# Mutating a nanobody against a Vibrio helicase

The target was a superfamily II DNA and RNA helicase from Vibrio.

Target sequence: MHFNTTYDSTPANLAHHLMSDNSFSLLAKASAAPKWVLFTAQTELPERDYFVKHHVECEKVVQLKPSNQHNEMEVVIRALTNGNASAVVASDNFDANAKAQLLSLAERSNCCLIFTGTTKALLH

Starting nanobody, numbered sequentially rather than by an antibody scheme: QVQLQESGGGLVQAGGSLRLSCAASGSISRILSMGWYRQAPGKEREFVATIISGGPTSYADSVKGRFTISRDNAKNTVYLQMNSLKPEDTAVYYCAVFGGSERVYGIGEDYWGQGTQVTVSS

In silico complex, binder last:
Amino acid sequence: MHFNTTYDSTPANLAHHLMSDNSFSLLAKASAAPKWVLFTAQTELPERDYFVKHHVECEKVVQLKPSNQHNEMEVVIRALTNGNASAVVASDNFDANAKAQLLSLAERSNCCLIFTGTTKALLH
Amino acid sequence: QVQLQESGGGLVQAGGSLRLSCAASGSISRILSMGWYRQAPGKEREFVATIISGGPTSYADSVKGRFTISRDNAKNTVYLQMNSLKPEDTAVYYCAVFGGSERVYGIGEDYWGQGTQVTVSS
Repeated sequence: MHFNTTYDSTPANLAHHLMSDNSFSLLAKASAAPKWVLFTAQTELPERDYFVKHHVECEKVVQLKPSNQHNEMEVVIRALTNGNASAVVASDNFDANAKAQLLSLAERSNCCLIFTGTTKALLH
Repeated sequence: QVQLQESGGGLVQAGGSLRLSCAASGSISRILSMGWYRQAPGKEREFVATIISGGPTSYADSVKGRFTISRDNAKNTVYLQMNSLKPEDTAVYYCAVFGGSERVYGIGEDYWGQGTQVTVSS
């Protein structure tokens, strides 16, 4: 096994850097409801310690399996509208019009929607 | 592996009632929700009703007050009682189970039945 002290050392999971403290606070509030906090397959799930630090009920957090039938936008629409979730965390891989439509839908569905990037972008 | 067995579809007159059943079997570590969706000819599949493990139900606006979802946890079975049926309720009705691993942070996955035809004649 090679330890590399001259390169950026990557922990096993940097996903907590993809979300602000405000986003974690929103997830904490959402996790108090008797519904799920859903992460799409395209997102990176932060380690449990960061959810605990921000008072997110970890037992409410579920990451969705990749869909063979639906693209991420369709998955998000379904998750927002089927009554299963108090929050949905999706990738940032949407144009501005799509994000606006999804945010409007989330508001009408009383569901928190958060977009997040990838740790690959953080590491260069 | 999850298997969904749907029953209860058929032909009924407008104003009538049907009760759909869906039993889930196989290797489901944790059932997160169970629900019903429908697809009419030439239309996209649409949400009808869901029941979340531990309590809440949710309904599409078009069926509120007419349809009731319920669950028998001992049998892993979900029911859809459909009253005051209208011709526009004609569709293939699909049972869906949202299942997860036993672990928190596990992977959630939808499982789908093959569908049952409901036809409401005027």

All structures and binding effects here are predictions from modelling, and none was measured.

## CDR1, CDR2 and the target surface around Trp36 and Asn84

Design 1 combined Thr50Asn in CDR2 with Glu109Tyr in CDR3. Thr50 had rested on the target's Gly83 and hydrogen-bonded to its Asn84, while Glu109 had formed a salt bridge with target Lys65. In the model, the pair appeared to impair binding, so the starting nanobody remained the parent, the best design so far and the basis for the next. No reliable pose emerged, and disturbing either polar contact could have been responsible.

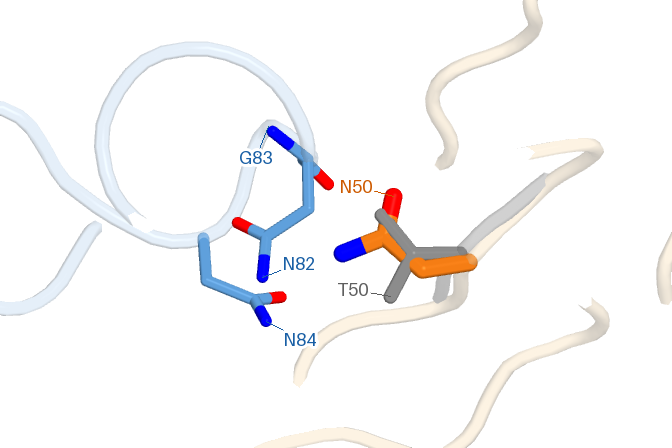
Thr50Asn overlaid on the parent's pose near target Asn82, Gly83 and Asn84, with the old side chain gray, the new one orange and target residues blue. Each close-up shows one of several predicted models, with close polar atoms joined by dashes; the description keeps to bonds found in a majority of the models.

Design 2 paired Thr50Asn with Ser33His in CDR1. Both original hydroxyl-bearing residues had hydrogen-bonded to target Asn84. The predicted effect on binding was negative, and the nanobody could not be placed with confidence. Larger polar groups may have fitted poorly around Asn84, though neither mutation was tested alone.

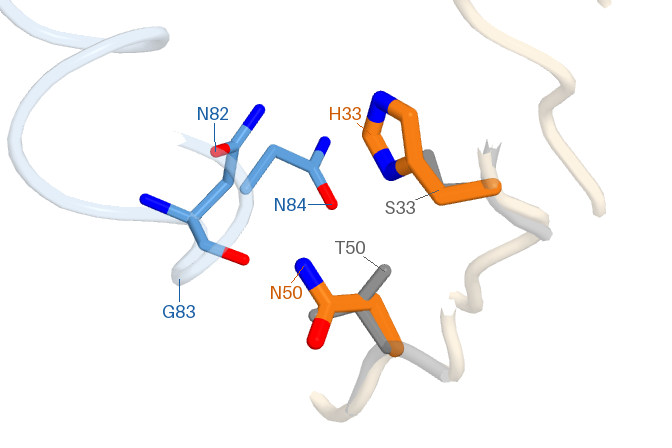
Ser33His and Thr50Asn overlaid on the parent's pose beside target Asn82, Gly83 and Asn84.

Design 3 carried only Leu32Trp, in CDR1. The leucine had packed against target Trp36 and Val62, with a backbone hydrogen bond to Trp36. This variant was expected to bind more weakly than the parent. Its pose was uncertain, but an indole was plausibly too bulky for a hydrophobic patch that accommodated leucine.

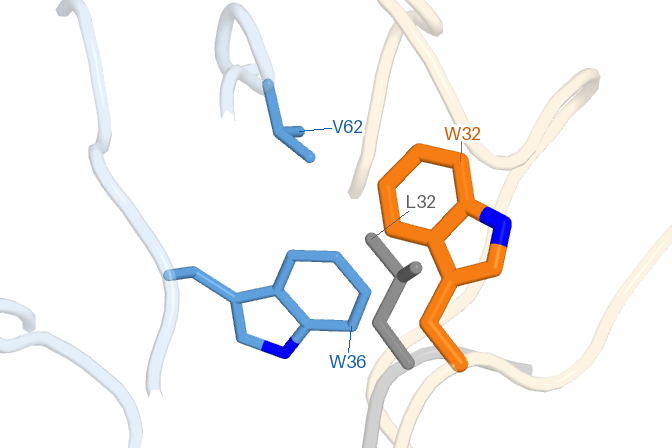
Leu32Trp with target Trp36 and Val62.

Design 4 introduced Arg30Trp in CDR1 and Tyr105Thr in CDR3. Arg30 had leaned on target Trp36, and Tyr105 had nestled among target Leu45, Arg48, Phe51, Cys58 and Val61. Computed binding was worse than the parent's, with no dependable pose. Threonine probably could not fill the tyrosine's largely hydrophobic site, although the new tryptophan may also have contributed.

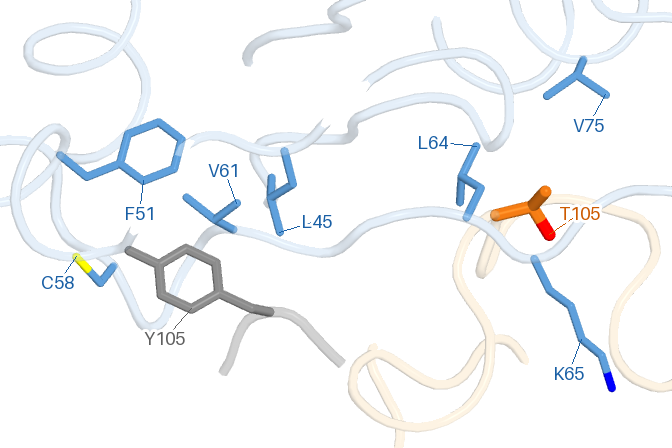
Tyr105Thr overlaid on the parent's pose, with target residues including Leu45, Phe51, Cys58 and Val61.

## The CDR3 backbone pairing and the neighbouring hydrophobic patch

Design 5 brought together Pro56Phe in CDR2 and Gly106Arg and Gly108Ala in CDR3. Pro56 had touched target Pro34. Both glycines had made backbone-to-backbone hydrogen bonds with target Gln63, and Gly108 also with Lys65. With these mutations the modelled hold on the target tightened, and this design became the parent.

Phe56 reached target Lys35 as well as Pro34, and the backbone pairing survived. The nanobody's Phe47 gained contact with target Gly83, while its Val104 left target Cys58 and Glu59. The ring may have added useful packing, and replacing flexible glycines may have steadied CDR3, but the contributions could not be separated.

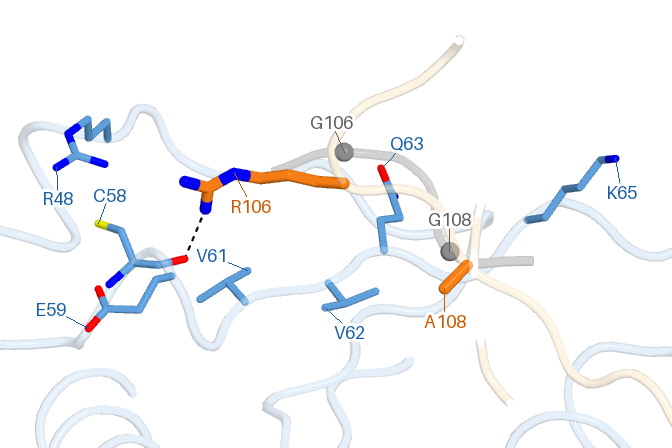
Gly106Arg and Gly108Ala, with target residues including Glu59, Val62, Gln63 and Lys65.

Design 6 applied Leu32Ile and Thr50Asn to the new parent. Leu32 had lain against target Trp36 and Val62, and Thr50 had engaged target Gly83 and Asn84. As modelled, the pair appeared to impair binding severely, leaving no trustworthy pose. Isoleucine branches closer to the backbone and may have packed poorly. Asn50 had now featured in several losses, though always with another mutation.

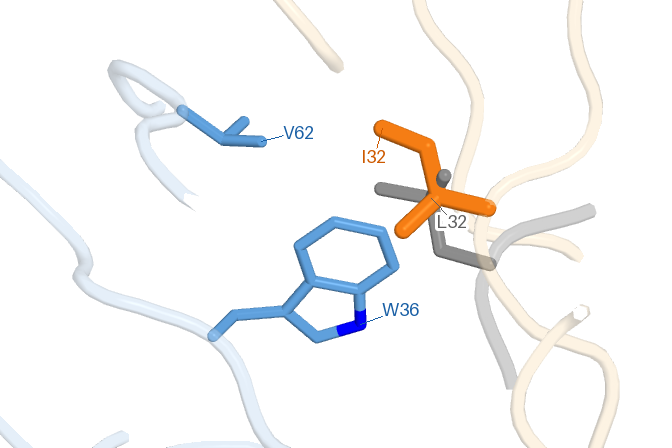
Leu32Ile beside target Trp36 and Val62.

Design 7 comprised Ser58Arg in CDR2 and Phe98Tyr and Ile107Val in CDR3. Ser58 had grazed target Lys35, Phe98 had sat among target Trp36, Leu38, Val62, Leu64 and Asn84, and Ile107 had rested on target Lys65. The predicted effect was strongly negative, and the binding geometry was unresolved. A hydroxyl buried in a greasy patch, or a long cation beside Lys35, could have been costly.

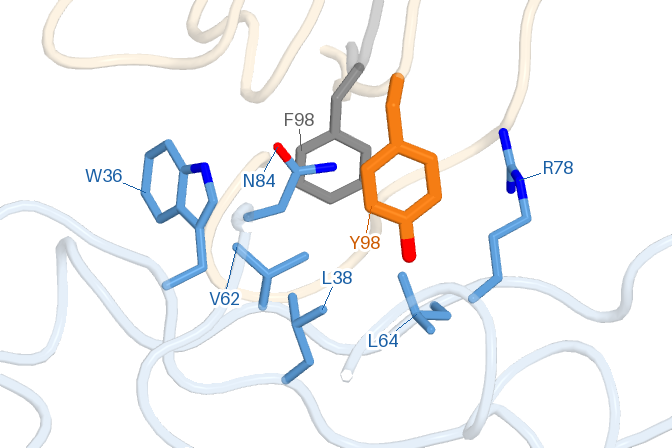
Phe98Tyr among target residues including Trp36, Leu38, Val62 and Leu64.

Design 8 made the mutations Phe56Trp and Arg106Asp. Phe56 had covered target Pro34 and Lys35, and Arg106 had paired with the backbone of target Gln63. Binding was expected to be far weaker than the parent's. With no credible pose, the cause stayed open: aspartate might have been repelled by target Glu59, or tryptophan might have been too large.

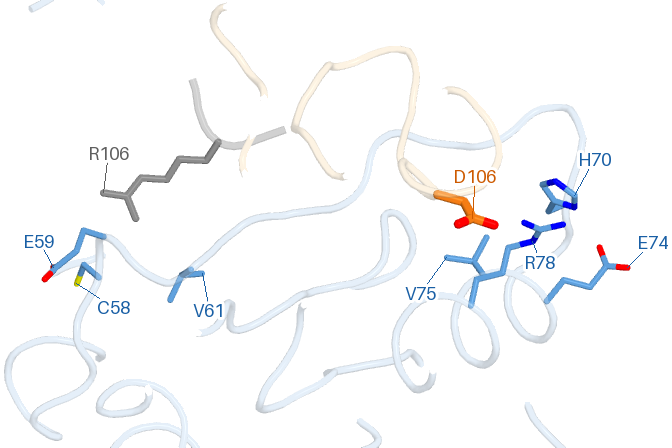
Arg106Asp overlaid on the parent's pose, with target residues including Cys58, Glu59 and Val61.

Design 9 joined Leu32Lys to Phe98Ile. Both original residues had packed against target Trp36 and Val62, with Phe98 extending to Leu38, Leu64 and Asn84. Predicted binding was much worse than the parent's, and no clear arrangement emerged. Placing a charge on this hydrophobic surface was a likely penalty, though the isoleucine's shape could also have mattered.

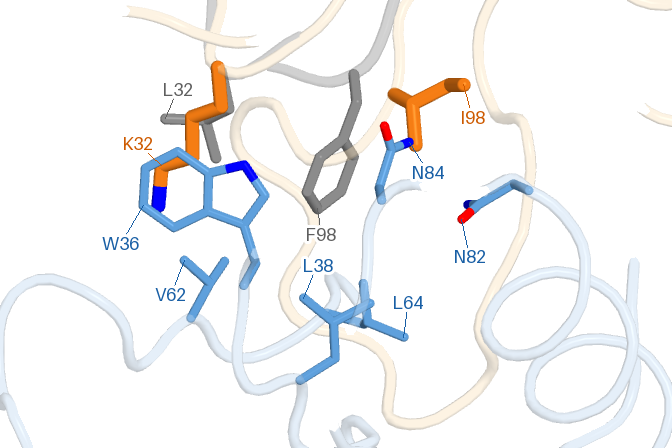
Phe98Ile and Leu32Lys overlaid on the parent's pose near target Trp36, Leu38, Val62 and Leu64.

Design 10 contained Leu32Tyr, Ser33Asp and, in CDR3, Asp110Leu. Leu32 had contacted target Trp36 and Val62, Ser33 had hydrogen-bonded to target Asn84, and Asp110 had only brushed target Asn82. The computed hold loosened sharply, and the new contacts could not be assigned. Tyrosine may have crowded position 32, as suspected for tryptophan, and aspartate may have disrupted the bond to Asn84.

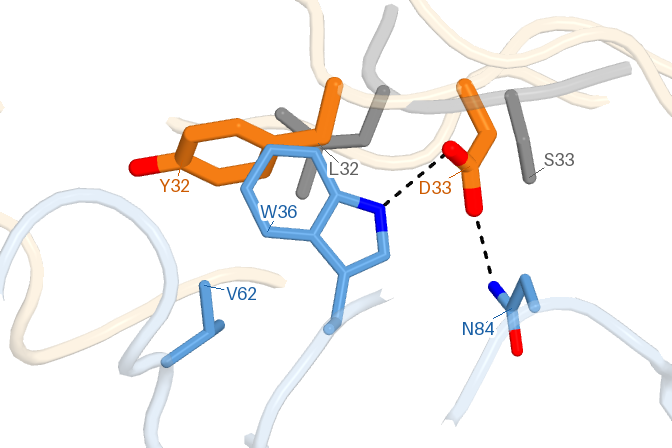
Ser33Asp and Leu32Tyr with target Trp36, Val62 and Asn84.

Design 11 combined Ile52Val in CDR2 with Phe98Ile and Glu109Arg. Ile52 had packed against target Lys35 and Trp36, Phe98 had occupied the hydrophobic patch, and Glu109 had been salt-bridged to target Lys65. In the model, the trio appeared to impair binding greatly and gave no reliable pose. Reversing the charge next to Lys65 was one plausible cause, and reduced packing at positions 52 and 98 another.

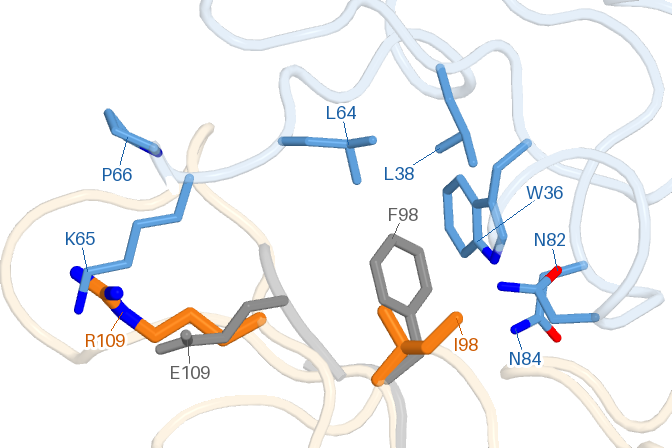
Phe98Ile and Glu109Arg overlaid on the parent's pose, with target residues including Trp36, Leu64 and Lys65.

Design 12 tested Ala108Ile alone. The alanine's backbone had hydrogen-bonded to those of target Gln63 and Lys65. The computed effect was strongly negative, and the nanobody's placement became uncertain. Backbone pairing needs a close approach, which a larger side chain probably obstructed.

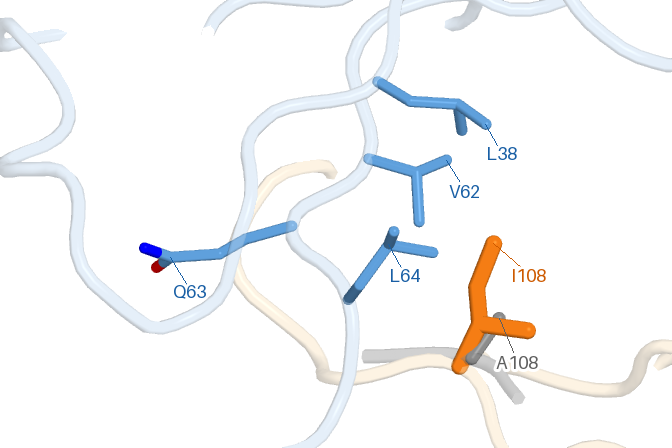
Ala108Ile beside target Leu38, Val62, Gln63 and Leu64.

## The interface rim and position 98

Design 13 introduced Arg103Gly in CDR3, where the arginine had made no persistent contact with the target. The variant was expected to bind more strongly than the parent, still design 5, and replaced it. Glycine made no lasting contact either, so the contacts did not explain the gain. It may have let the loop turn with less strain.

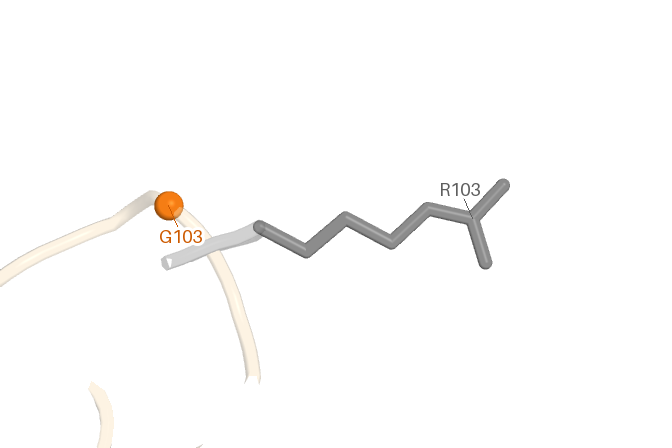
Arg103Gly, with no target residue close enough to be drawn.

Design 14 added Arg30Tyr and Phe98Leu. In this parent, Arg30 had only skimmed target Trp36, while Phe98 had packed against target Trp36, Leu38 and Leu64. Predicted binding was better than the parent's, and both mutations were carried forward.

Tyr30 also only skimmed Trp36, and Leu98 lightly touched target Leu64 and Asn84. In the nanobody framework, Tyr37 exchanged a hydrogen bond to the backbone of target Asn82 for one to its side chain, and Phe47 lost contact with target Gly83. The lighter packing did not obviously account for the gain. A smaller residue at 98 perhaps let the surfaces settle differently, but neither mutation was isolated.

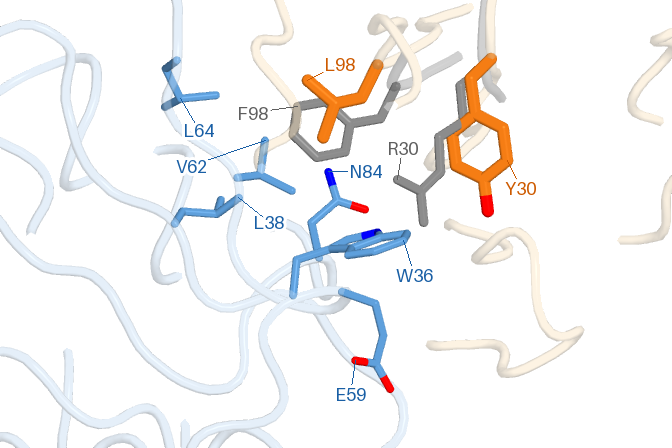
Phe98Leu and Arg30Tyr, with target residues including Trp36, Leu38, Leu64 and Asn84.

## Side chains near target Lys35 and Lys65

Design 15 carried Ile107Leu, at a residue that had rested on target Lys65. The modelled hold was essentially unchanged, and the parent kept its isoleucine. Leucine touched target Gln63 as well as Lys65, suggesting that either aliphatic shape served here and that the extra contact added little.

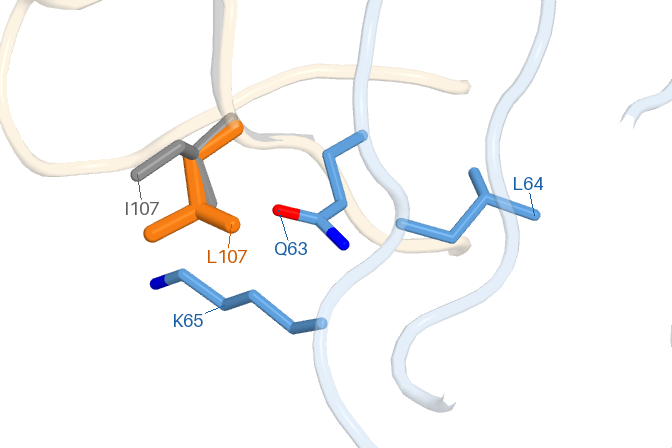
Ile107Leu alongside target Gln63, Leu64 and Lys65.

Design 16 tested Ser58Tyr. The serine had made only glancing contact with target Lys35 and Gly83. As modelled, the mutation appeared to impair binding severely. Tyrosine packed against both residues, so lost contact was not the explanation. The ring may have wedged between the partners and kept the rest of the interface from seating well.

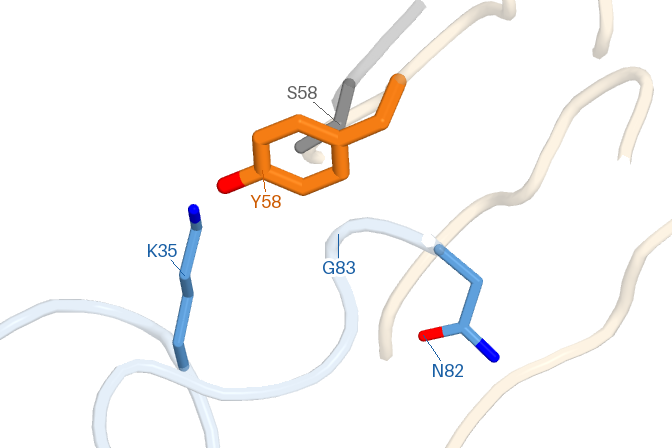
Ser58Tyr with target Lys35, Asn82 and Gly83.

Design 17 grouped Ser33Thr, Ile52Gln and Ile107Phe. Ser33 had hydrogen-bonded to target Asn84, Ile52 had lain against target Lys35, Trp36 and Asn84, and Ile107 had contacted target Lys65. The predicted effect was strongly negative, with no convincing pose. A polar glutamine may have been a poor partner for Trp36, and added bulk at either other position could have compounded this.

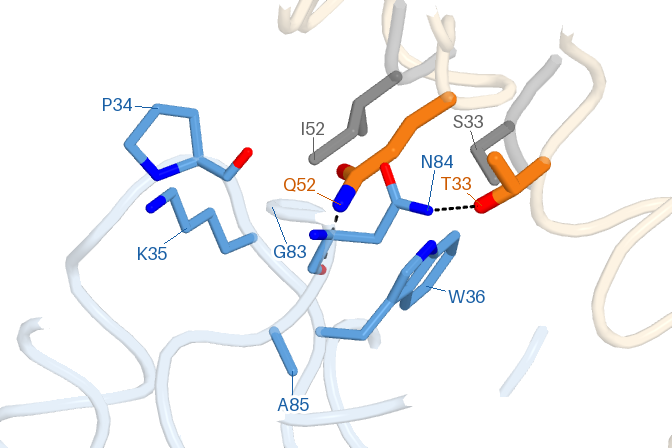
Ile52Gln and Ser33Thr, with target residues including Lys35, Trp36 and Asn84.

Design 18 made the single mutation Ala108Met, within the stretch that had paired with the backbone of target Gln63 and Lys65. Binding was expected to be far weaker than the parent's, and the complex could not be modelled confidently. Flexible methionine thus fared like branched isoleucine, pointing to size as the likely limit.

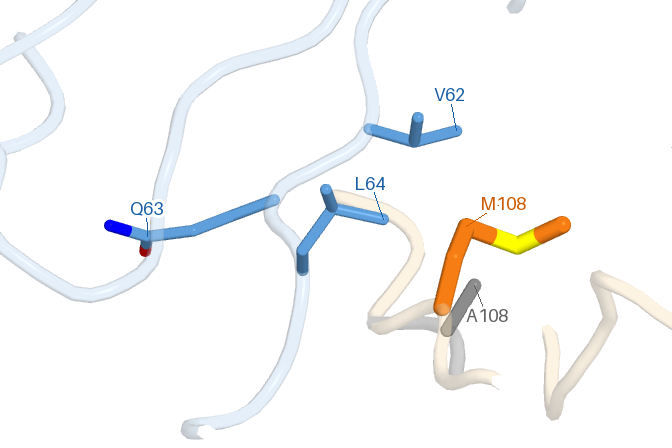
Ala108Met beside target Val62, Gln63 and Leu64.

## The interface as a whole

Design 14 was the best overall and was predicted to bind far better than the starting nanobody, with a confidently modelled interface. It carried Arg30Tyr, Pro56Phe, Phe98Leu, Arg103Gly, Gly106Arg and Gly108Ala.

Its sequence: QVQLQESGGGLVQAGGSLRLSCAASGSISYILSMGWYRQAPGKEREFVATIISGGFTSYADSVKGRFTISRDNAKNTVYLQMNSLKPEDTAVYYCAVLGGSEGVYRIAEDYWGQGTQVTVSS

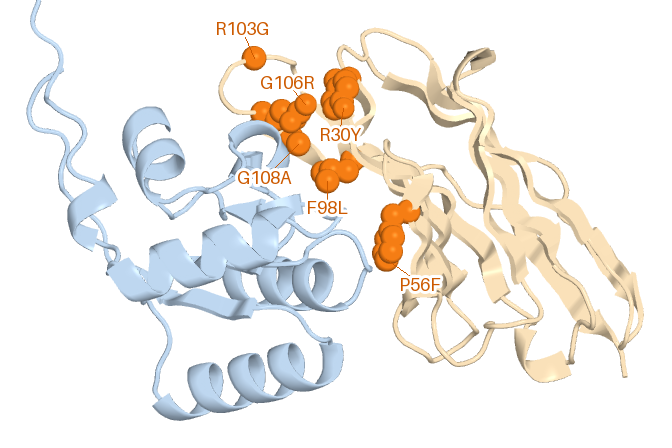
The whole final complex, with the target pale blue, the nanobody pale orange and side chains that differ from the start as orange spheres.

The predictions favored a CDR3 that paired its backbone with target Gln63 and Lys65 through positions 106 and 108, with a residue as small as alanine at 108. In the best design, Arg106 also packed against target Val62 and hydrogen-bonded to the backbone of target Glu59. Aromatic Tyr105 lay among target Leu45, Arg48, Phe51 and Val61, and either isoleucine or leucine suited position 107. Acidic Glu109 and Asp110 met target Lys65 and Arg78, respectively, with framework Trp112 also against Arg78.

Elsewhere, the models favored aliphatic Leu32 and Ile52 against target Trp36, a phenyl ring at 56 over target Pro34 and Lys35, and the small hydroxyl residues Ser33 and Thr50 at target Asn84. Framework Tyr37 and Phe47 engaged target Asn82. Glycine was preferred to arginine at 103, and Leu98 did well in combination with Tyr30.

The clearest things to avoid, judging by the predictions for single mutations, were bulky replacements at nanobody positions 32, 58 and 108. Combined mutations argued less directly against a charge at 32, asparagine at 50, a small residue at 105 and a positive residue at 109.